# Mutating a minibinder against a Pseudomonas protein

The target is the Centromere protein J C-terminal domain-containing protein from Pseudomonas, possibly a single domain of it.

Target sequence: MPWPTINFSIDPIALATLVINLGGVLNKDGSTSLPDGSLIDANQTSLKGPDGVIHHQDGRVEFPDGRIVWSDNTTEYPDGRVVWEDGTVRFPDGSKRYPDGLAFDANNKLISE

Starting binder sequence: QPPLSAFFRYFLRKMKKIAKESVRFNQRILIQNGVNVDVKLPFDEDDDDSDEDLSVEVVNEALSIAVDLNKYASEVVEAKRKAQ

Structure prediction before any mutation:
Amino acid sequence: MPWPTINFSIDPIALATLVINLGGVLNKDGSTSLPDGSLIDANQTSLKGPDGVIHHQDGRVEFPDGRIVWSDNTTEYPDGRVVWEDGTVRFPDGSKRYPDGLAFDANNKLISE
Amino acid sequence: QPPLSAFFRYFLRKMKKIAKESVRFNQRILIQNGVNVDVKLPFDEDDDDSDEDLSVEVVNEALSIAVDLNKYASEVVEAKRKAQ
Repeated sequence: MPWPTINFSIDPIALATLVINLGGVLNKDGSTSLPDGSLIDANQTSLKGPDGVIHHQDGRVEFPDGRIVWSDNTTEYPDGRVVWEDGTVRFPDGSKRYPDGLAFDANNKLISE
Repeated sequence: QPPLSAFFRYFLRKMKKIAKESVRFNQRILIQNGVNVDVKLPFDEDDDDSDEDLSVEVVNEALSIAVDLNKYASEVVEAKRKAQ
């Protein structure tokens, strides 16, 4: 039996308190600037810290250098590489290298030494 | 109640930090103006990485304390300015 999915939203009481009383700003594009310099997007699905790191509601974390790290610790690089937690690498051309040293070309053919 | 998402926990931790910083800033203002206070927050300030008291209720209480202290500190500073 699958567990129900429960979505938590940003608490509107806390958000209003920040904007009204503690120096937060509701911007004209609908985003909200927090007193610490963080930014909540207009759809309230992401929070960008003052360091430029973006936390998304779906669990991914976006870094200023263009990396995206997922909740399972899979990392997507701006050059098109994907690196899994176990160390498996998929390159932009579709080739792969596994942690044990085996490598396969884009057609899943073992690459000779 | 279901476990909080990683995103929501990050938001709540940020709210705790904002409230703590506001309280400690205004507490320092009050002490510098002759009002000795030690404002208590509803969480352990020395354990920034703990999620044990990370809830909407705790965070909203902390924000309320921060608002009240900010208003009080502003009144004390204004009163001292007028007395000079």

All structures and binding outcomes here are computational predictions, and none comes from an assay.

## Round 1: F8E and I31K

Will F8E and I31K, both in helix 1, let the starting binder engage the target more strongly?

Prediction: Yes, more strongly, and this variant becomes the current lead. The binder's phenylalanine touches target F8 and I10, while glutamate keeps only target F8. The pose shifts, bringing binder L12 and M15 onto target I10, so removing the ring may let these hydrophobic side chains settle. Position 31 makes no lasting contact, though its contribution cannot be excluded.

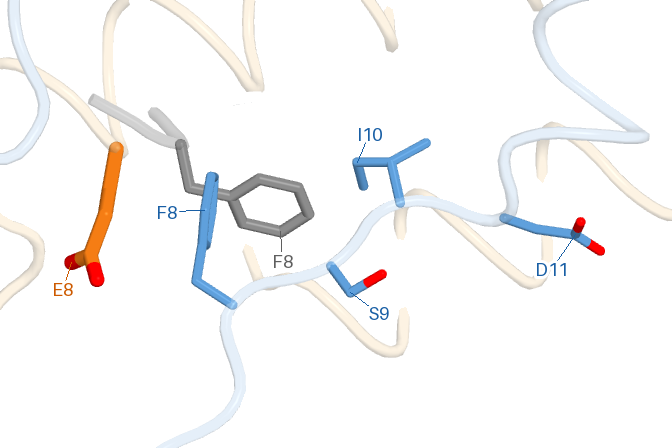
F8E beside target F8 and I10, with the old side chain gray, the new one orange and target residues blue. In every panel, a dashed line is a polar contact in that particular model; some don't hold up in repeat predictions, and the text doesn't count them.

## Round 2: L12D and M15L

Does the L12D/M15L variant gain or lose affinity compared with the current lead?

Prediction: It loses affinity. In helix 1, binder D12 keeps target F8 but gives up target I10. Binder M15 rests against target I10, L15 and I40, whereas leucine only grazes the first two. A charge and a shorter, branched side chain probably both suit this nonpolar patch poorly.

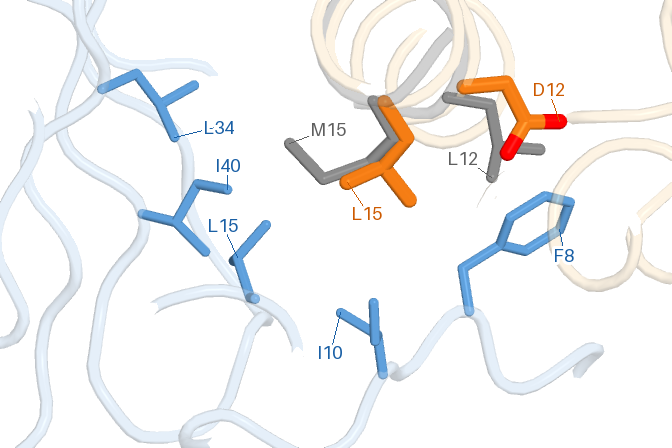
M15L and L12D with target F8, I10, L15 and I40.

## Round 3: E8R and F11A

Does the E8R/F11A variant lose affinity for the target?

Prediction: Yes, much affinity is lost, and no reliable complex emerges. In the lead's helix 1, E8 touches only target F8, while F11 reaches target F8, I10, I40, Q44 and L47. Alanine cannot fill the ring's space, which is the likelier cause, although the charge reversal may also matter.

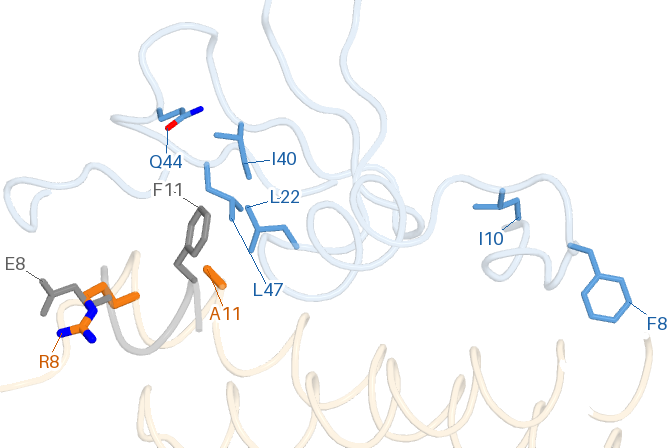
F11A and E8R with target F8, I10, I40, Q44 and L47.

## Round 4: F11L and N60V

Will F11L and N60V let the binder engage the target more strongly?

Prediction: No, less strongly. The pose shifts, and binder L11 retains only target F8. In helix 2, binder N60 hydrogen-bonds to the backbone of target S9 and D11. Valine still touches target I10, but its side chain cannot form those bonds. Either loss could explain the result.

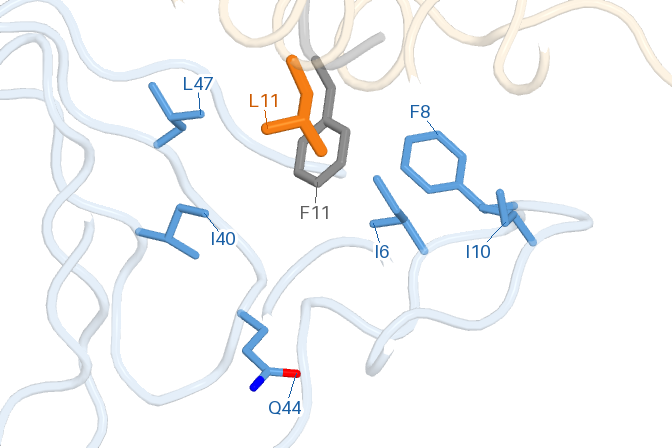
F11L among target F8, I10, I40, Q44 and L47.

## Round 5: Y10N and N60S

Compared with the current lead, is affinity gained or lost with Y10N and N60S?

Prediction: It is lost, by a wide margin, and the binder's placement becomes uncertain. The lead's Y10, in helix 1, lies against target L47 and H55, and asparagine offers them little nonpolar surface. Serine may also be too short to reproduce binder N60's bonds to the target backbone.

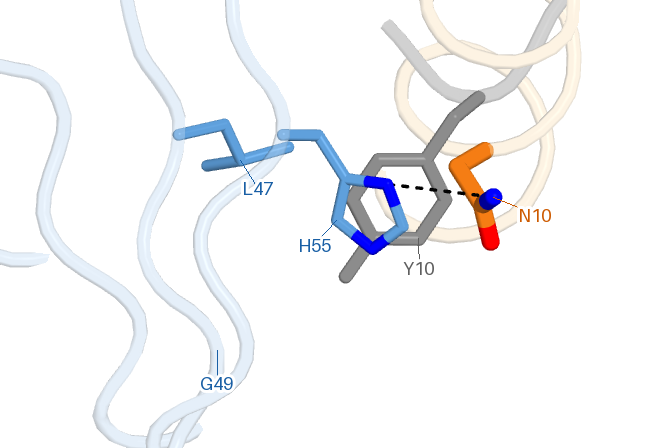
Y10N near target L47, G49 and H55.

## Round 6: E8N and Y10I

Does the E8N/Y10I variant lose affinity for the target?

Prediction: No, it gains affinity and becomes the current lead. Binder N8 trades contact with target F8 for a hydrogen bond to the backbone of target I6. Binder I10 meets target L47 and H55 as tyrosine does, suggesting that this site needs nonpolar bulk but no ring. Either mutation could supply the gain.

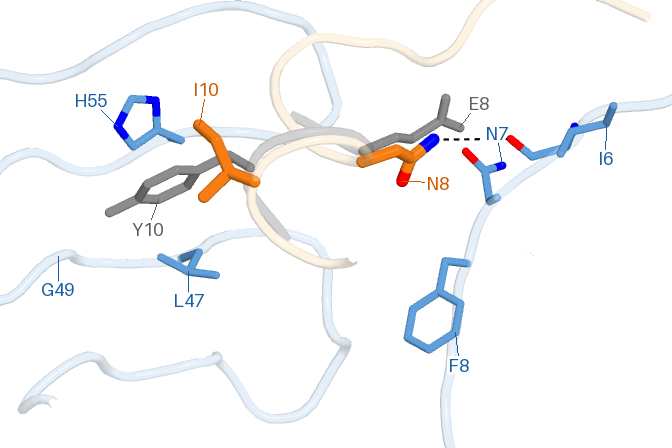
Y10I and E8N with target I6, F8, L47 and H55.

## Round 7: P2K and R28N

Will P2K and R28N strengthen the binder's hold on the target?

Prediction: No, the hold weakens. Binder P2, in the opening loop, rests on target I6, whereas lysine finds no stable partner. Binder N70 also loses its hydrogen bond to the backbone of target T17. Proline may help seat the chain's end, while contacts reveal no role for position 28 in helix 1.

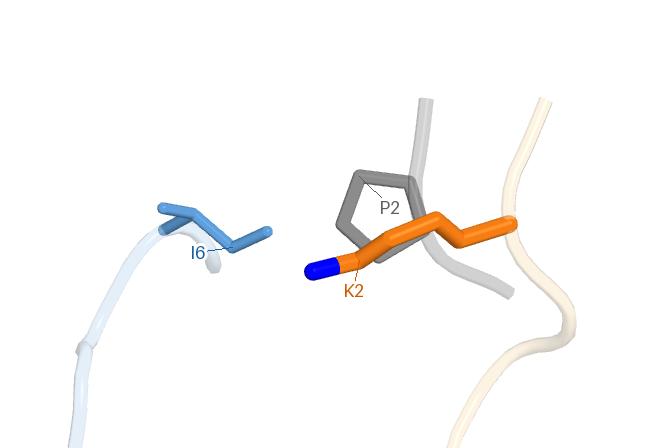
P2K beside target I6.

## Round 8: I18F and D44K

Does the I18F/D44K variant gain or lose affinity relative to the current lead?

Prediction: It gains affinity and takes over as the current lead. Binder I18, in helix 1, touches target L18, V19 and L34. Phenylalanine keeps these and adds target L15, L22 and P35, plausibly filling a broad hydrophobic patch more completely. Binder position 44 lies in a loop without persistent target contact, but its effect is not tested separately.

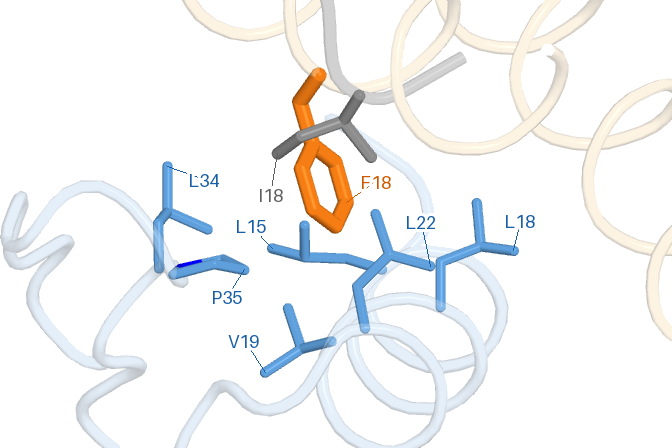
I18F among target L15, L18, V19, L22, L34 and P35.

## Round 9: F7Y and L63W

Do F7Y and L63W cost the binder affinity?

Prediction: Yes, a great deal. In helix 1, binder Y7 keeps phenylalanine's partners, adds target L47 and hydrogen-bonds to the backbone of target Q44. In helix 2, the lightly engaged L63 becomes a tryptophan pressing on target I10, L15 and L18. These additions do not explain the drop. The extra bulk may unsettle other packing, since binder F11, M15 and F18 lose target Q44, I40 and L15, respectively.

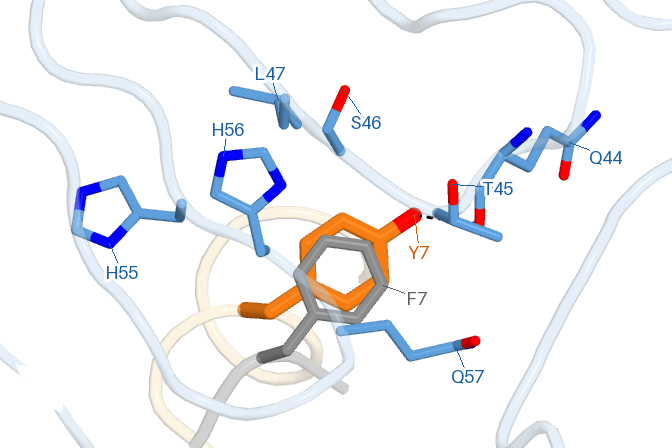
F7Y with target Q44, T45, L47 and H55.

## Round 10: F11M and S22M

Will F11M and S22M let the binder engage the target more strongly?

Prediction: No, far less strongly, with no dependable bound structure. Flexible methionine may be a poor substitute for binder F11's flat ring against target I10, I40, Q44 and L47. Farther along helix 1, the small S22 already meets target L18 and L22, so methionine could crowd them.

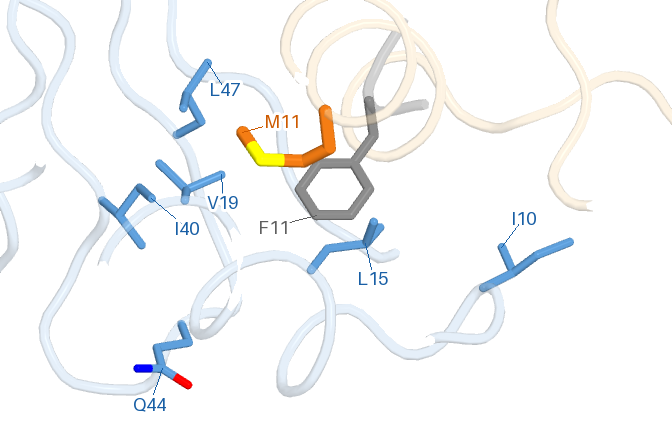
F11M among target I10, I40, Q44 and L47.

## Round 11: V59E and V67W

Do V59E and V67W, both in helix 2, raise or lower affinity compared with the current lead?

Prediction: They lower it sharply. Binder V59 touches target I10, whereas glutamate meets target F8 instead. Binder W67 adds target T17 to valine's partners, A14 and L18. Binder F11 and M15 also leave target I10, so the charge, the bulk or both may disrupt hydrophobic packing there.

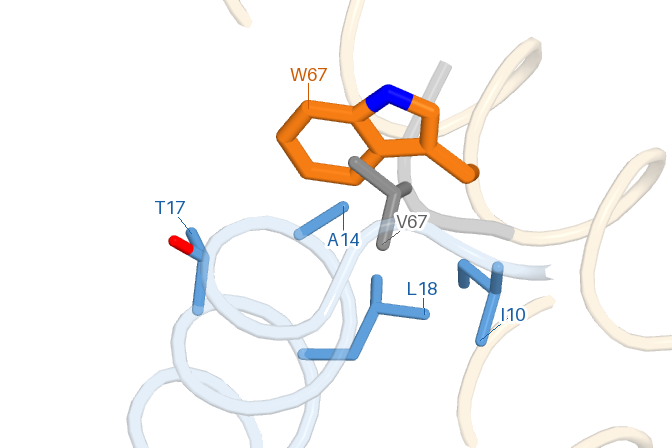
V67W beside target A14, T17 and L18.

## Round 12: S22I and N60Y

Does the S22I/N60Y variant lose affinity for the target?

Prediction: Yes, the loss is large, and the binder cannot be placed with confidence. Tyrosine probably cannot match binder N60's compact hydrogen bonding to the backbone of target S9 and D11. Branched isoleucine may also fit badly where binder S22 adjoins target L18 and L22.

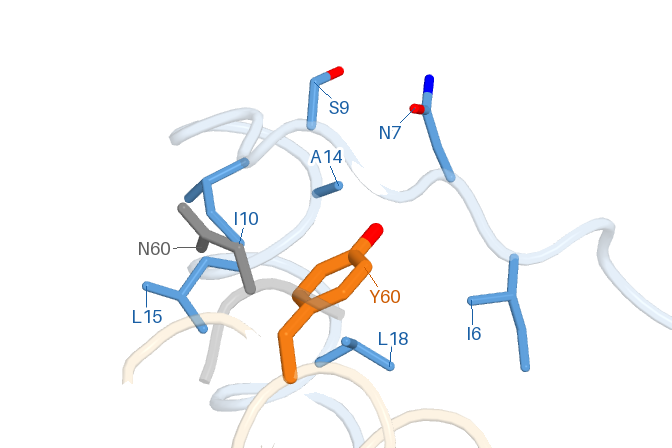
N60Y near target S9, I10 and A14.

## Round 13: F18N and V59L

Will F18N and V59L help the binder grip the target more tightly?

Prediction: No, the grip is far weaker, and no trustworthy pose results. Small, polar asparagine presumably leaves bare much of the hydrophobic patch that binder F18 covers. Leucine may also alter the fit that binder V59 has against target I10.

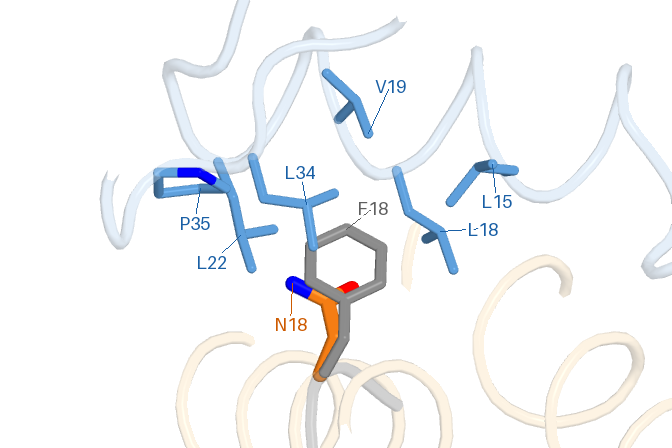
F18N, laid onto the earlier design's pose, with target L15, L18, V19, L22, L34 and P35.

## Round 14: E21K and N60E

Does the E21K/N60E variant gain or lose affinity against the current lead?

Prediction: It loses affinity. Binder E60 keeps a hydrogen bond to the backbone of target S9 but loses the one to D11. Asparagine's amide can both donate and accept, while a carboxylate only accepts, which may account for this. Binder position 21, in helix 1, merely brushes target L22 with either charge.

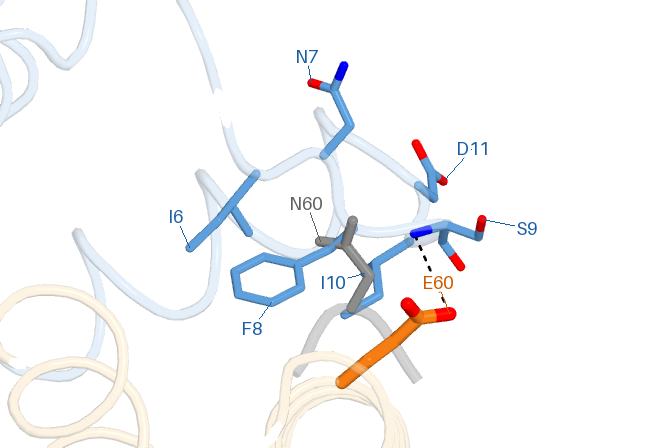
N60E beside target F8, S9, I10 and D11.

## Round 15: I10Y and F18L

Is affinity lost with I10Y and F18L?

Prediction: Yes, affinity is lost. The restored tyrosine touches target L47 as well as H55. However, leucine at binder position 18 keeps only target L18 and P35, giving up L15, V19, L22 and L34. This suggests that the patch rewards size and shape as well as hydrophobicity, though tyrosine may share the blame.

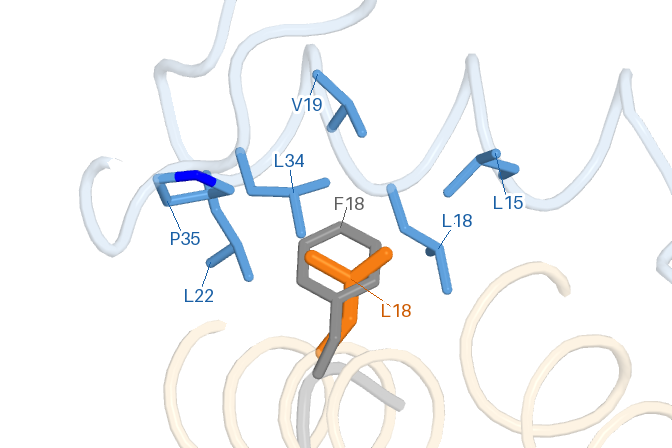
F18L among target L15, L18, V19, L22, L34 and P35.

## Round 16: L12A and F25I

Will L12A and F25I, both in helix 1, let the binder engage the target more strongly?

Prediction: No, much less strongly. Binder L12 only skims target I10, and alanine touches target F8 instead. Binder position 25 meets target L22 with either side chain. These contacts do not explain so large a drop. The helix may sit less well, as binder F11 and M15 lose target L47 and I40, respectively.

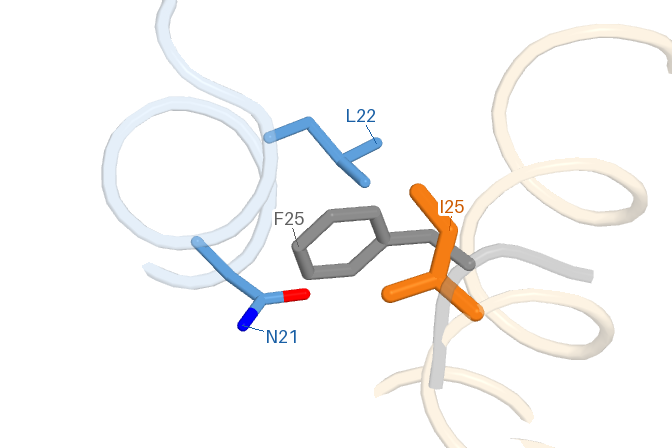
F25I beside target N21 and L22.

## Round 17: V59W and N60I

Compared with the current lead, does the V59W/N60I variant gain or lose affinity?

Prediction: It loses affinity heavily, and its bound arrangement is unresolved. The lead's V59 and N60 both rest on target I10. Tryptophan may be too large there, and isoleucine has no polar side-chain group to offer the backbone of target S9 and D11.

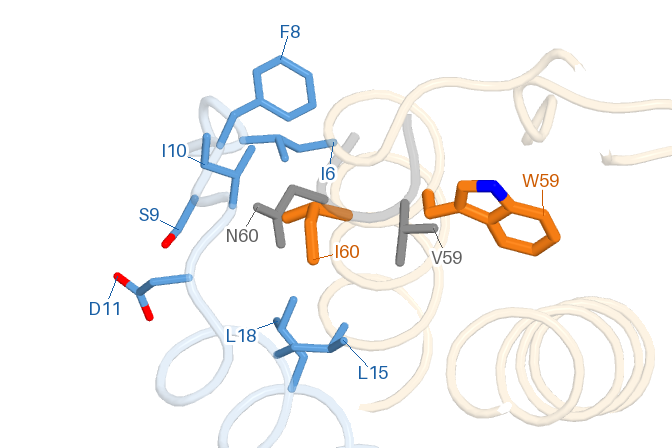
N60I and V59W with target F8, S9, I10 and D11.

## Round 18: E21Q and L63R

Does the E21Q/L63R variant lose affinity for the target?

Prediction: Yes, affinity falls steeply, and no convincing complex forms. Binder L63 makes only glancing contact with target I10, A14 and L18, but arginine would bring a charge close to these nonpolar residues. That seems costlier than E21Q at the fringe of target L22, though the two effects are not separated.

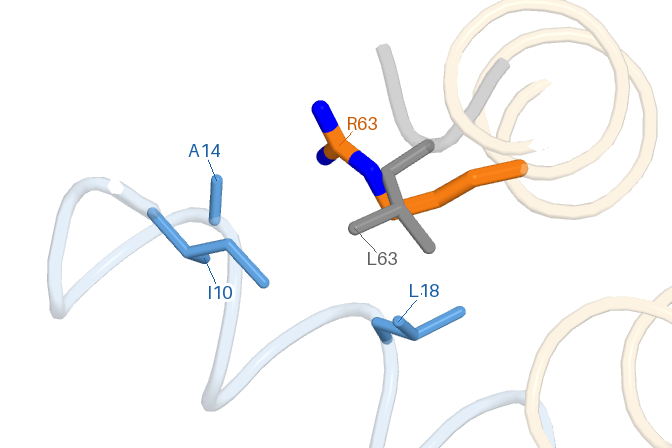
L63R near target I10, A14 and L18.

## Round 19: F7L and V59I

Will F7L and V59I let the binder engage the target more strongly?

Prediction: No, far less strongly. Binder L7 keeps target S46, H55, H56 and Q57 but exchanges T45 for L47. Binder I59 loses valine's contact with target I10, and binder M15 leaves target I10 and I40. Both mutations preserve hydrophobicity, so shape probably matters at one or both sites.

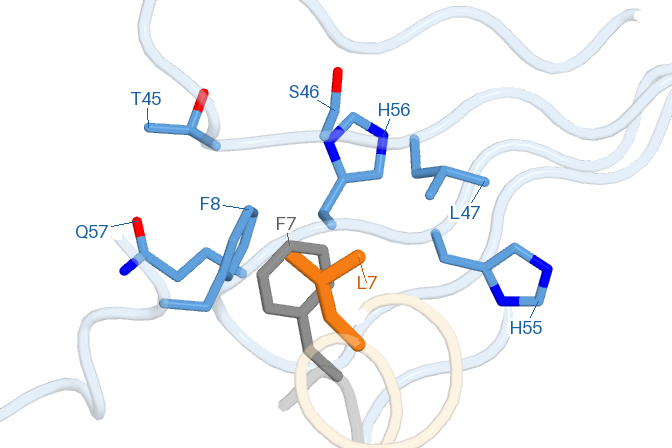
F7L with target T45, S46, L47, H55, H56 and Q57.

## What this target wants from a binder

The best design is the lead from round 8, which is predicted to bind far better than the start. It carries F8N (by way of F8E), Y10I, I18F, I31K and D44K.

Final binder sequence: QPPLSAFNRIFLRKMKKFAKESVRFNQRILKQNGVNVDVKLPFKEDDDDSDEDLSVEVVNEALSIAVDLNKYASEVVEAKRKAQ

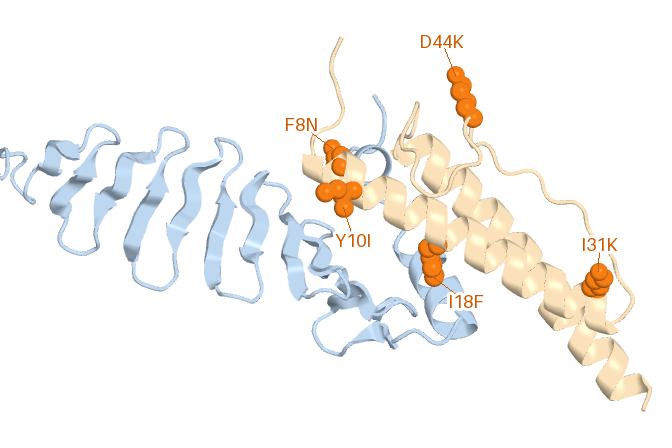
The final complex, with the target pale blue, the binder pale orange and side chains that differ from the start as orange spheres.

The final interface is modelled with confidence, but mutations always come in pairs, so preferences at single positions are inferences.

In helix 1, the predictions favor phenylalanine at binder positions 7, 11 and 18. F7 lies against target T45, S46 and H55 to Q57. F11 covers target I10, I40, Q44 and L47, and F18 spans the patch from target L15 and L22 to L34 and P35. Around these rings, they favor isoleucine at binder position 10 and keeping L12, M15 and F25, with a small serine at 22 and a polar asparagine at 8. Binder K14, never mutated, forms a salt bridge with target D36 and a hydrogen bond to target S38.

In helix 2, they favor asparagine at binder position 60, which bonds to the backbone of target S9 and D11. Every variant replacing it fares worse. Modest nonpolar side chains suit its surroundings: valine at binder positions 59 and 67, and leucine at 63. Binder N70, like N26 in helix 1, hydrogen-bonds to target N21, though neither is tested.

The predictions disfavor replacing the three central rings, enlarging binder positions 22, 59, 63 or 67, and placing charge at 12, 59, 60 or 63. Added contacts do not guarantee a predicted gain, especially when existing packing is lost in exchange.